# Reshaping a minibinder against the Para-Rep C3 endonuclease domain

The target was the Rep endonuclease domain of Para-Rep C3, from Milk vetch dwarf C3 alphasatellite: TVQSTCWVFTLNFKGEIPILPFNERVQYACWQHERVGHDHLQGFIQMKAQQSLGQMKAIIPGAHFEKMRALNSDQAKAYAMKEDTRIEGPWEYGKY

The starting binder had 69 residues: MSAAELQREFNEIMANAHLSVAEWDADEAREAGASPDEVRREFESTVRTFSERRGIPLEVYERQARARQ

Here is the predicted structure of the unmutated complex.
Amino acid sequence: TVQSTCWVFTLNFKGEIPILPFNERVQYACWQHERVGHDHLQGFIQMKAQQSLGQMKAIIPGAHFEKMRALNSDQAKAYAMKEDTRIEGPWEYGKY
Amino acid sequence: MSAAELQREFNEIMANAHLSVAEWDADEAREAGASPDEVRREFESTVRTFSERRGIPLEVYERQARARQ
């Protein structure tokens, strides 16, 4: 079973931007509203402990996750905050 | 890992995320009654847009899509 502390997520949505109710288990997260085809949140999330894909889906229901190496976390964060693809945001939680 | 290898891996990871969005676009079109050809074109259009906006070559998306089958 795949486990990681670092993940990229994509959450498709319609209507109002979803509220992501992160809690103390999240070390850091950043995300923003982008639109390619339909609206989605593009984000990076770093957990305090290793999580499985199923655990990540419980944190952000409906999102698609990709495991990230810690070595790629700077790049993933920068990607999730890239201004030229941003409709709204970026938003952050926690401390990187 | 070399910087080039890290960049290649990152591109593959992001391409898979983009393919997930394109799959959702295709599913939305299908639910709206689009023909199989229209659904395929919607998927391909979304992938092409990601490639253009994020600078990941279409070859990467094609390779990742085959690996997901």

The binder's first helix lay across target strands carrying Val8, Thr10, His64 and Glu66, and against a target helix bearing Gln75 and Tyr79. Its second helix met the target around Glu34, Val36 and Thr85. All structures and outcomes were computed predictions, not measurements. Each design was built on, and compared with, the best so far, called the reference.

## Alanine 17 to glutamine

Ala17, in the first helix, only grazed target Thr10, His64 and Glu66. The modelled interface improved, and the substitution was kept. Gln17 packed against the target's strands and hydrogen-bonded to Gln42 and the backbones of Phe9 and His64, plausibly filling a gap lined with polar groups.

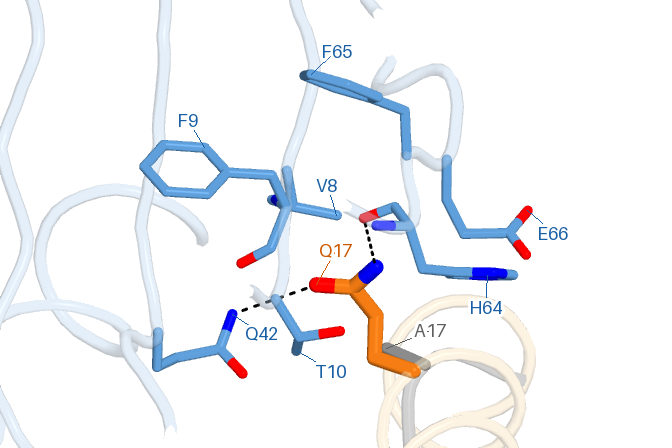
Alanine 17 (gray) to glutamine (orange), with target residues including Phe9, Gln42 and His64 (blue). In every panel, a dashed line is a polar contact in that particular model; a bond that most other predictions lack is treated as absent in the text.

## Methionine 1 to tryptophan, phenylalanine 10 to aspartate, isoleucine 13 to tryptophan

Met1 touched target Arg69; Phe10 covered target Met68, Gln75, Ala76 and Tyr79; Ile13 met target Glu66 and Met68. The modelled interface deteriorated sharply. Trp13 reached part of Phe10's patch, while Asp10 only hydrogen-bonded to target Asn72. A charge probably suited this largely nonpolar surface poorly, though no substitution was isolated.

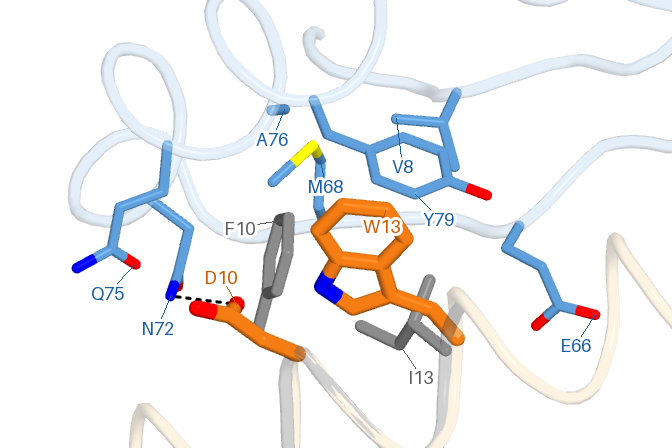
Isoleucine 13 to tryptophan and phenylalanine 10 to aspartate, near target Met68 and Tyr79.

## Leucine 6 to aspartate, threonine 46 to isoleucine, phenylalanine 50 to isoleucine

Leu6 brushed target Arg69 and Asn72. In the second helix, Thr46 and Phe50 met target Val36, and Phe50 also reached target His40. Predicted affinity fell greatly. Asp6 had no stable partner, Ile46 shifted to target Gly37, and Ile50 lost His40. Reduced packing may have contributed.

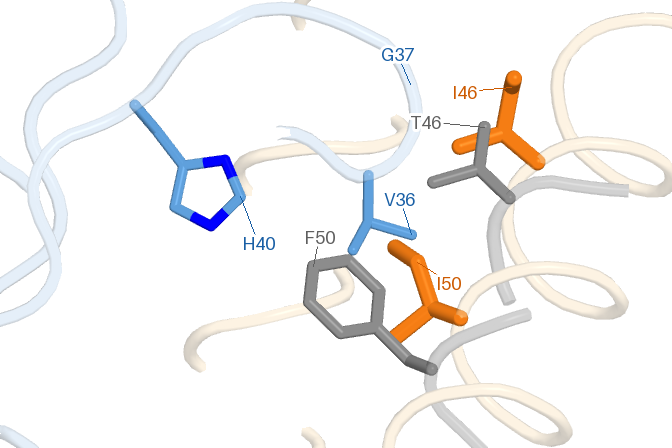
Phenylalanine 50 and threonine 46 to isoleucine, near target Val36, Gly37 and His40.

## Glutamine 17 to phenylalanine

Gln17 hydrogen-bonded to the target's strands. The substitution was expected to reduce affinity. Phe17 covered the same surface plus target Phe65, but without hydrogen bonds, suggesting that nonpolar bulk fitted this spot poorly.

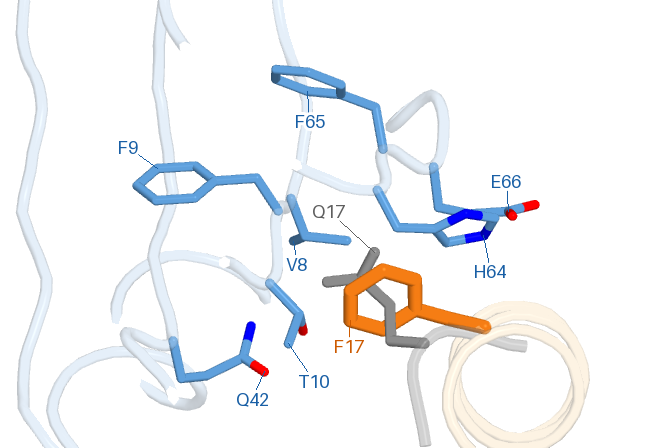
Glutamine 17 to phenylalanine, beside target Thr10, His64 and Phe65.

## Aspartate 25 to glutamine

Asp25, late in the first helix, touched target Gly37 and hydrogen-bonded to target His38. The modelled interface improved, making this the reference. Gln25 merely rested against His38, while binder Ser20 gained a hydrogen bond to target Thr10. These contacts did not clearly explain the gain.

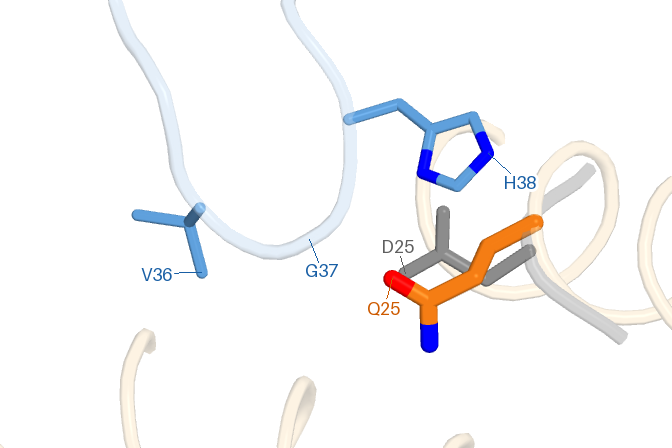
Aspartate 25 to glutamine, beside target Gly37 and His38.

## Glutamate 9 to tyrosine

Glu9, early in the first helix, formed a salt bridge with target Arg69. The substitution was expected to reduce affinity greatly. Tyr9 still touched Arg69 and hydrogen-bonded to the target's Lys67 backbone, which apparently could not replace the charge pairing.

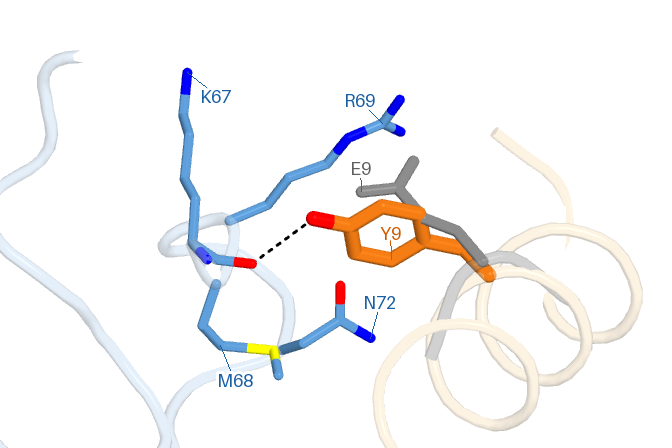
Glutamate 9 to tyrosine, near target Lys67 and Arg69.

## Methionine 14 to tyrosine

Met14 lay against target Val8 and Tyr79. Predicted affinity was essentially unchanged, so methionine stayed. Tyr14 kept both contacts and added target Met68, perhaps offset by binder Phe10 losing target Ala76.

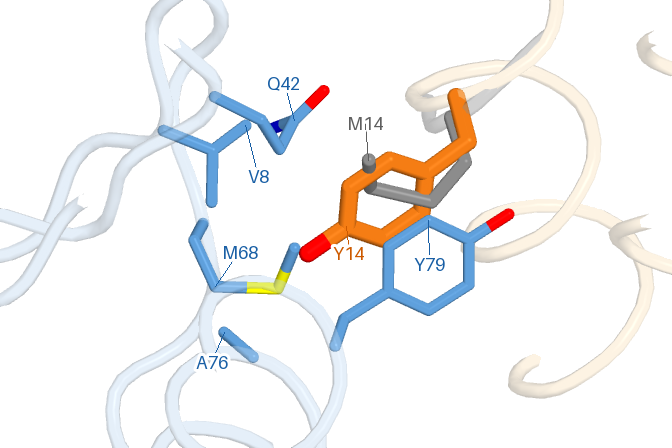
Methionine 14 to tyrosine, among target Val8, Met68 and Tyr79.

## Serine 20 to glutamate, tryptophan 24 to tyrosine, serine 45 to alanine

Ser20 contacted target Thr10 and His64; Trp24 touched target Asn12, Lys14 and His38; Ser45 had no lasting partner. The modelled interface improved, and all three substitutions were carried forward. Glu20 hydrogen-bonded to His64, and Tyr24 retained Asn12 and His38. Ala45 made no steady contact, though alanine generally favors helices. Any of them could have helped.

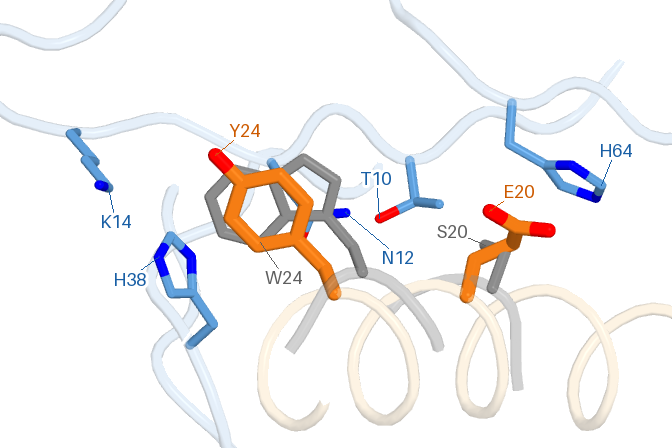
Tryptophan 24 to tyrosine and serine 20 to glutamate, near target Asn12, His38 and His64.

## Tyrosine 24 to leucine

Tyr24 rested on target Asn12 and His38. The modelled interface deteriorated. Leu24 kept both neighbors, but binder His18 and Glu20 lost hydrogen bonds to the target. A flat ring may have seated the helix better than a branched side chain.

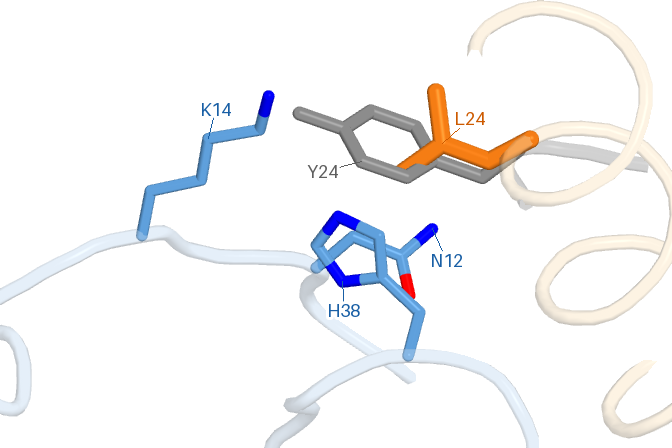
Tyrosine 24 to leucine, beside target Asn12 and His38.

## Glutamine 17 to alanine

Gln17 now hydrogen-bonded to target Gln42 and the target backbone at Phe9, Thr10 and His64. Reversion was expected to reduce affinity slightly. Ala17 hardly reached the strands, so those bonds seemed to offer only a modest advantage.

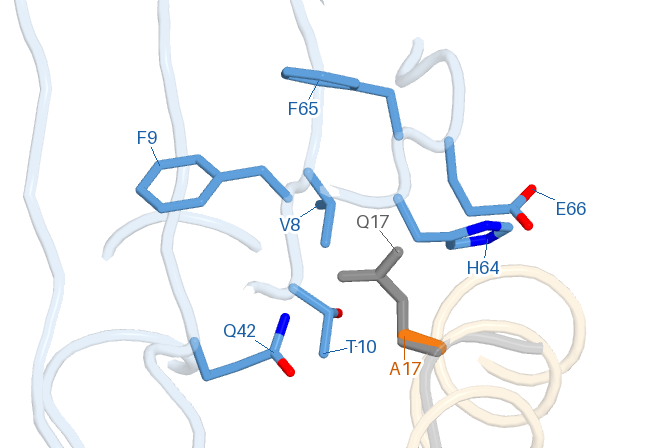
Glutamine 17 to alanine, facing target Thr10, Gln42 and His64.

## Glutamine 7 to glutamate

Gln7 hydrogen-bonded to target Gln75. The modelled interface held about level, and the reference stood. Glu7 had no persistent contact, suggesting that this bond contributed little.

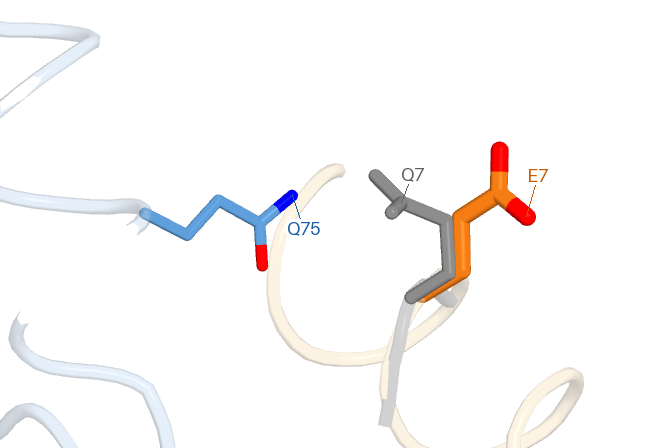
Glutamine 7 to glutamate, near target Gln75.

## Glutamine 17 to serine

Gln17 bridged the target's strands through hydrogen bonds. Predicted affinity barely changed, and glutamine stayed. Ser17 only skimmed the surface, much like alanine, so the contacts did not explain why it matched glutamine.

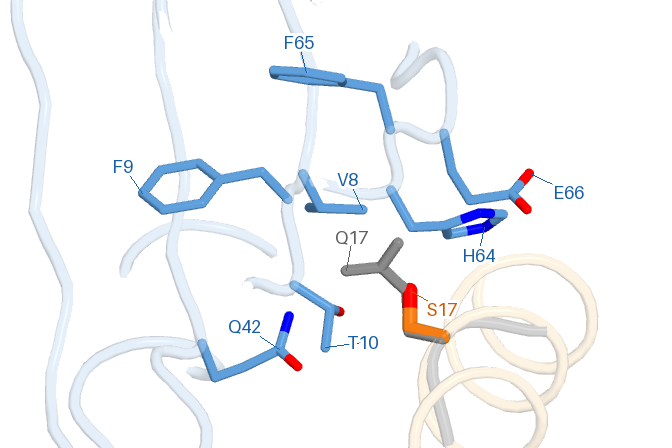
Glutamine 17 to serine, facing target Thr10, Gln42 and His64.

## Glutamine 17 to tyrosine, valine 21 to asparagine, threonine 49 to tyrosine

Gln17 sat on the target's strands, Val21 on target His38 and His40, and Thr49 on target Val36. The modelled interface deteriorated severely. The binder could not be placed reliably, leaving its contacts unknown. Crowding by two added rings was one possible cause.

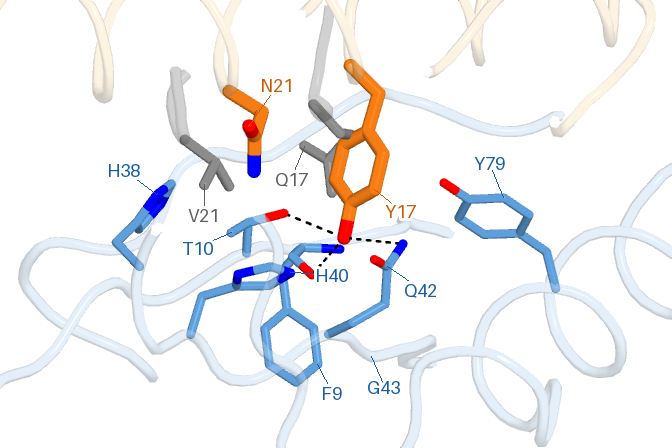
Glutamine 17 to tyrosine and valine 21 to asparagine, with target Thr10, His38 and His40.

## Glutamine 7 to asparagine, glutamate 28 to glutamine, phenylalanine 50 to leucine

Gln7 bonded to target Gln75, Glu28 formed a salt bridge with target Lys14, and Phe50 touched target Val36 and His40. The design was expected to reduce affinity. Asn7 kept its bond, Gln28 traded the salt bridge for a hydrogen bond, and Leu50 lost His40. Either loss could have mattered.

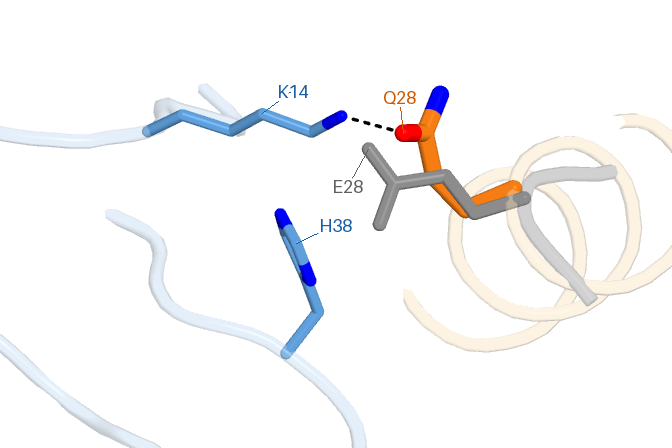
Glutamate 28 to glutamine, near target Lys14 and His38.

## Glutamine 7 to glutamate, glutamine 17 to proline, arginine 54 to tyrosine

Gln7 bonded to target Gln75, and Gln17 to the strands. Arg54, in the second helix, paired with target Glu34 and hydrogen-bonded to target Tyr79 and Thr85. Predicted affinity dropped steeply. Tyr54 replaced the salt bridge with a hydrogen bond, while Glu7 and Pro17 formed none with the target. Proline, which disrupts helices, was a plausible but unproven cause.

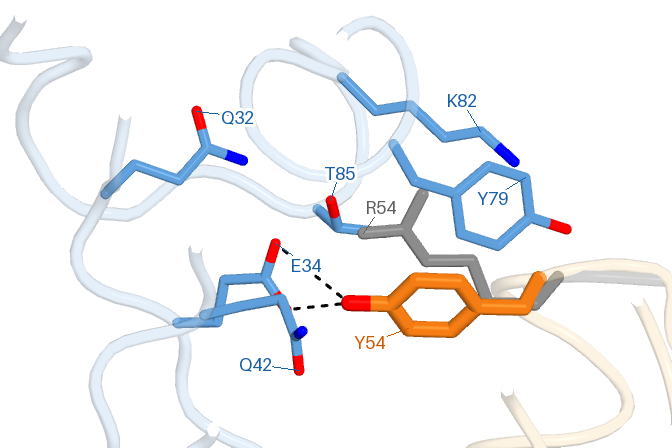
Arginine 54 to tyrosine, among target Glu34, Tyr79 and Thr85.

## Arginine 54 to methionine

Arg54 paired with target Glu34 but also lay near positively charged target Lys82. The modelled interface was comparable, and arginine stayed. Met54 packed against target Tyr79, Lys82 and Thr85. Relief from repulsion may have balanced the lost polar bonds.

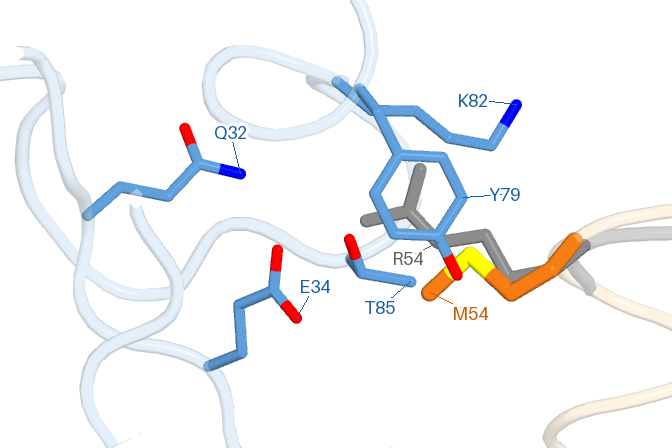
Arginine 54 to methionine, among target Glu34, Tyr79 and Lys82.

## Phenylalanine 10 to tyrosine, isoleucine 13 to phenylalanine, tyrosine 24 to glutamine

Phe10 and Ile13 shared target Met68, while Tyr24 met target Asn12 and His38. The design was expected to reduce affinity greatly. No dependable binding arrangement emerged, so crowding near Met68 and loss of the ring at position 24 remained conjectures.

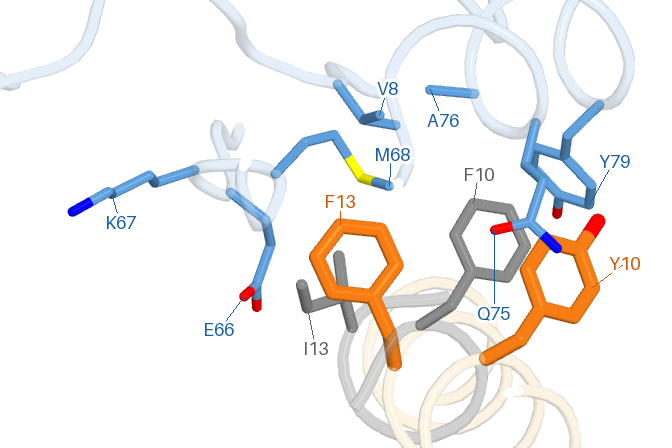
Isoleucine 13 to phenylalanine and phenylalanine 10 to tyrosine, with target Met68 and Tyr79.

## Methionine 1 to asparagine

Met1, ahead of the first helix, leaned on target Arg69. Predicted affinity was similar, and the substitution was not kept. Asn1 hydrogen-bonded to Arg69 and touched target Leu71, apparently an even exchange.

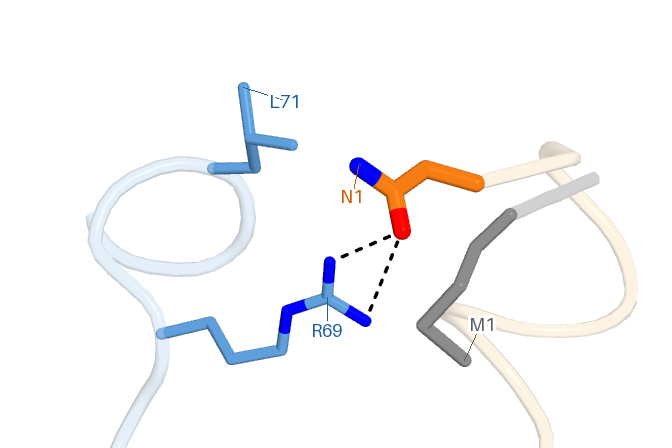
Methionine 1 to asparagine, beside target Arg69 and Leu71.

## The final design and what the target favored

The best design combined alanine 17 to glutamine, serine 20 to glutamate, tryptophan 24 to tyrosine, aspartate 25 to glutamine and serine 45 to alanine. Together, these were expected to enhance affinity greatly over the start.

Its sequence was: MSAAELQREFNEIMANQHLEVAEYQADEAREAGASPDEVRREFEATVRTFSERRGIPLEVYERQARARQ

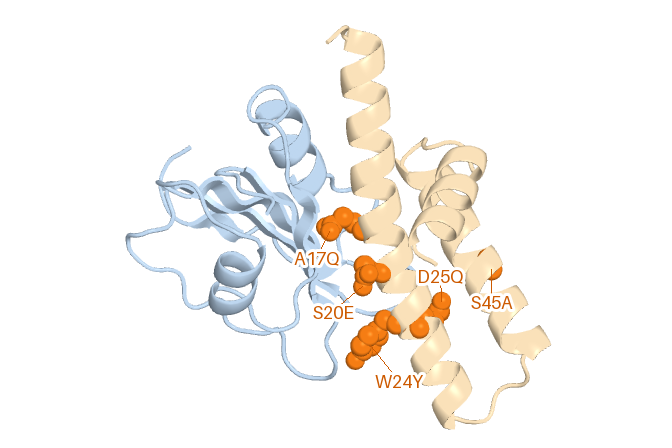
The final complex, with the target pale blue, the binder pale orange and substituted side chains as orange spheres.

Along the binder's first helix, the predictions favored an acidic residue at position 9 opposite target Arg69, glutamine or serine at 17 over the strands, an aromatic ring at 24 against target Asn12 and His38, and glutamine at 25. Combined substitutions gave less direct support for nonpolar Phe10 and Ile13 around target Met68, Glu20 beside target His64, Glu28 opposite target Lys14, and Phe50 against target Val36 and His40. Binder positions 1, 7, 14 and 54 tolerated the single substitutions tried.

The predictions argued against giving up the charge pair at position 9, placing a bulky ring or probably proline at 17, putting leucine at 24, or remodelling positions 10 and 13 together.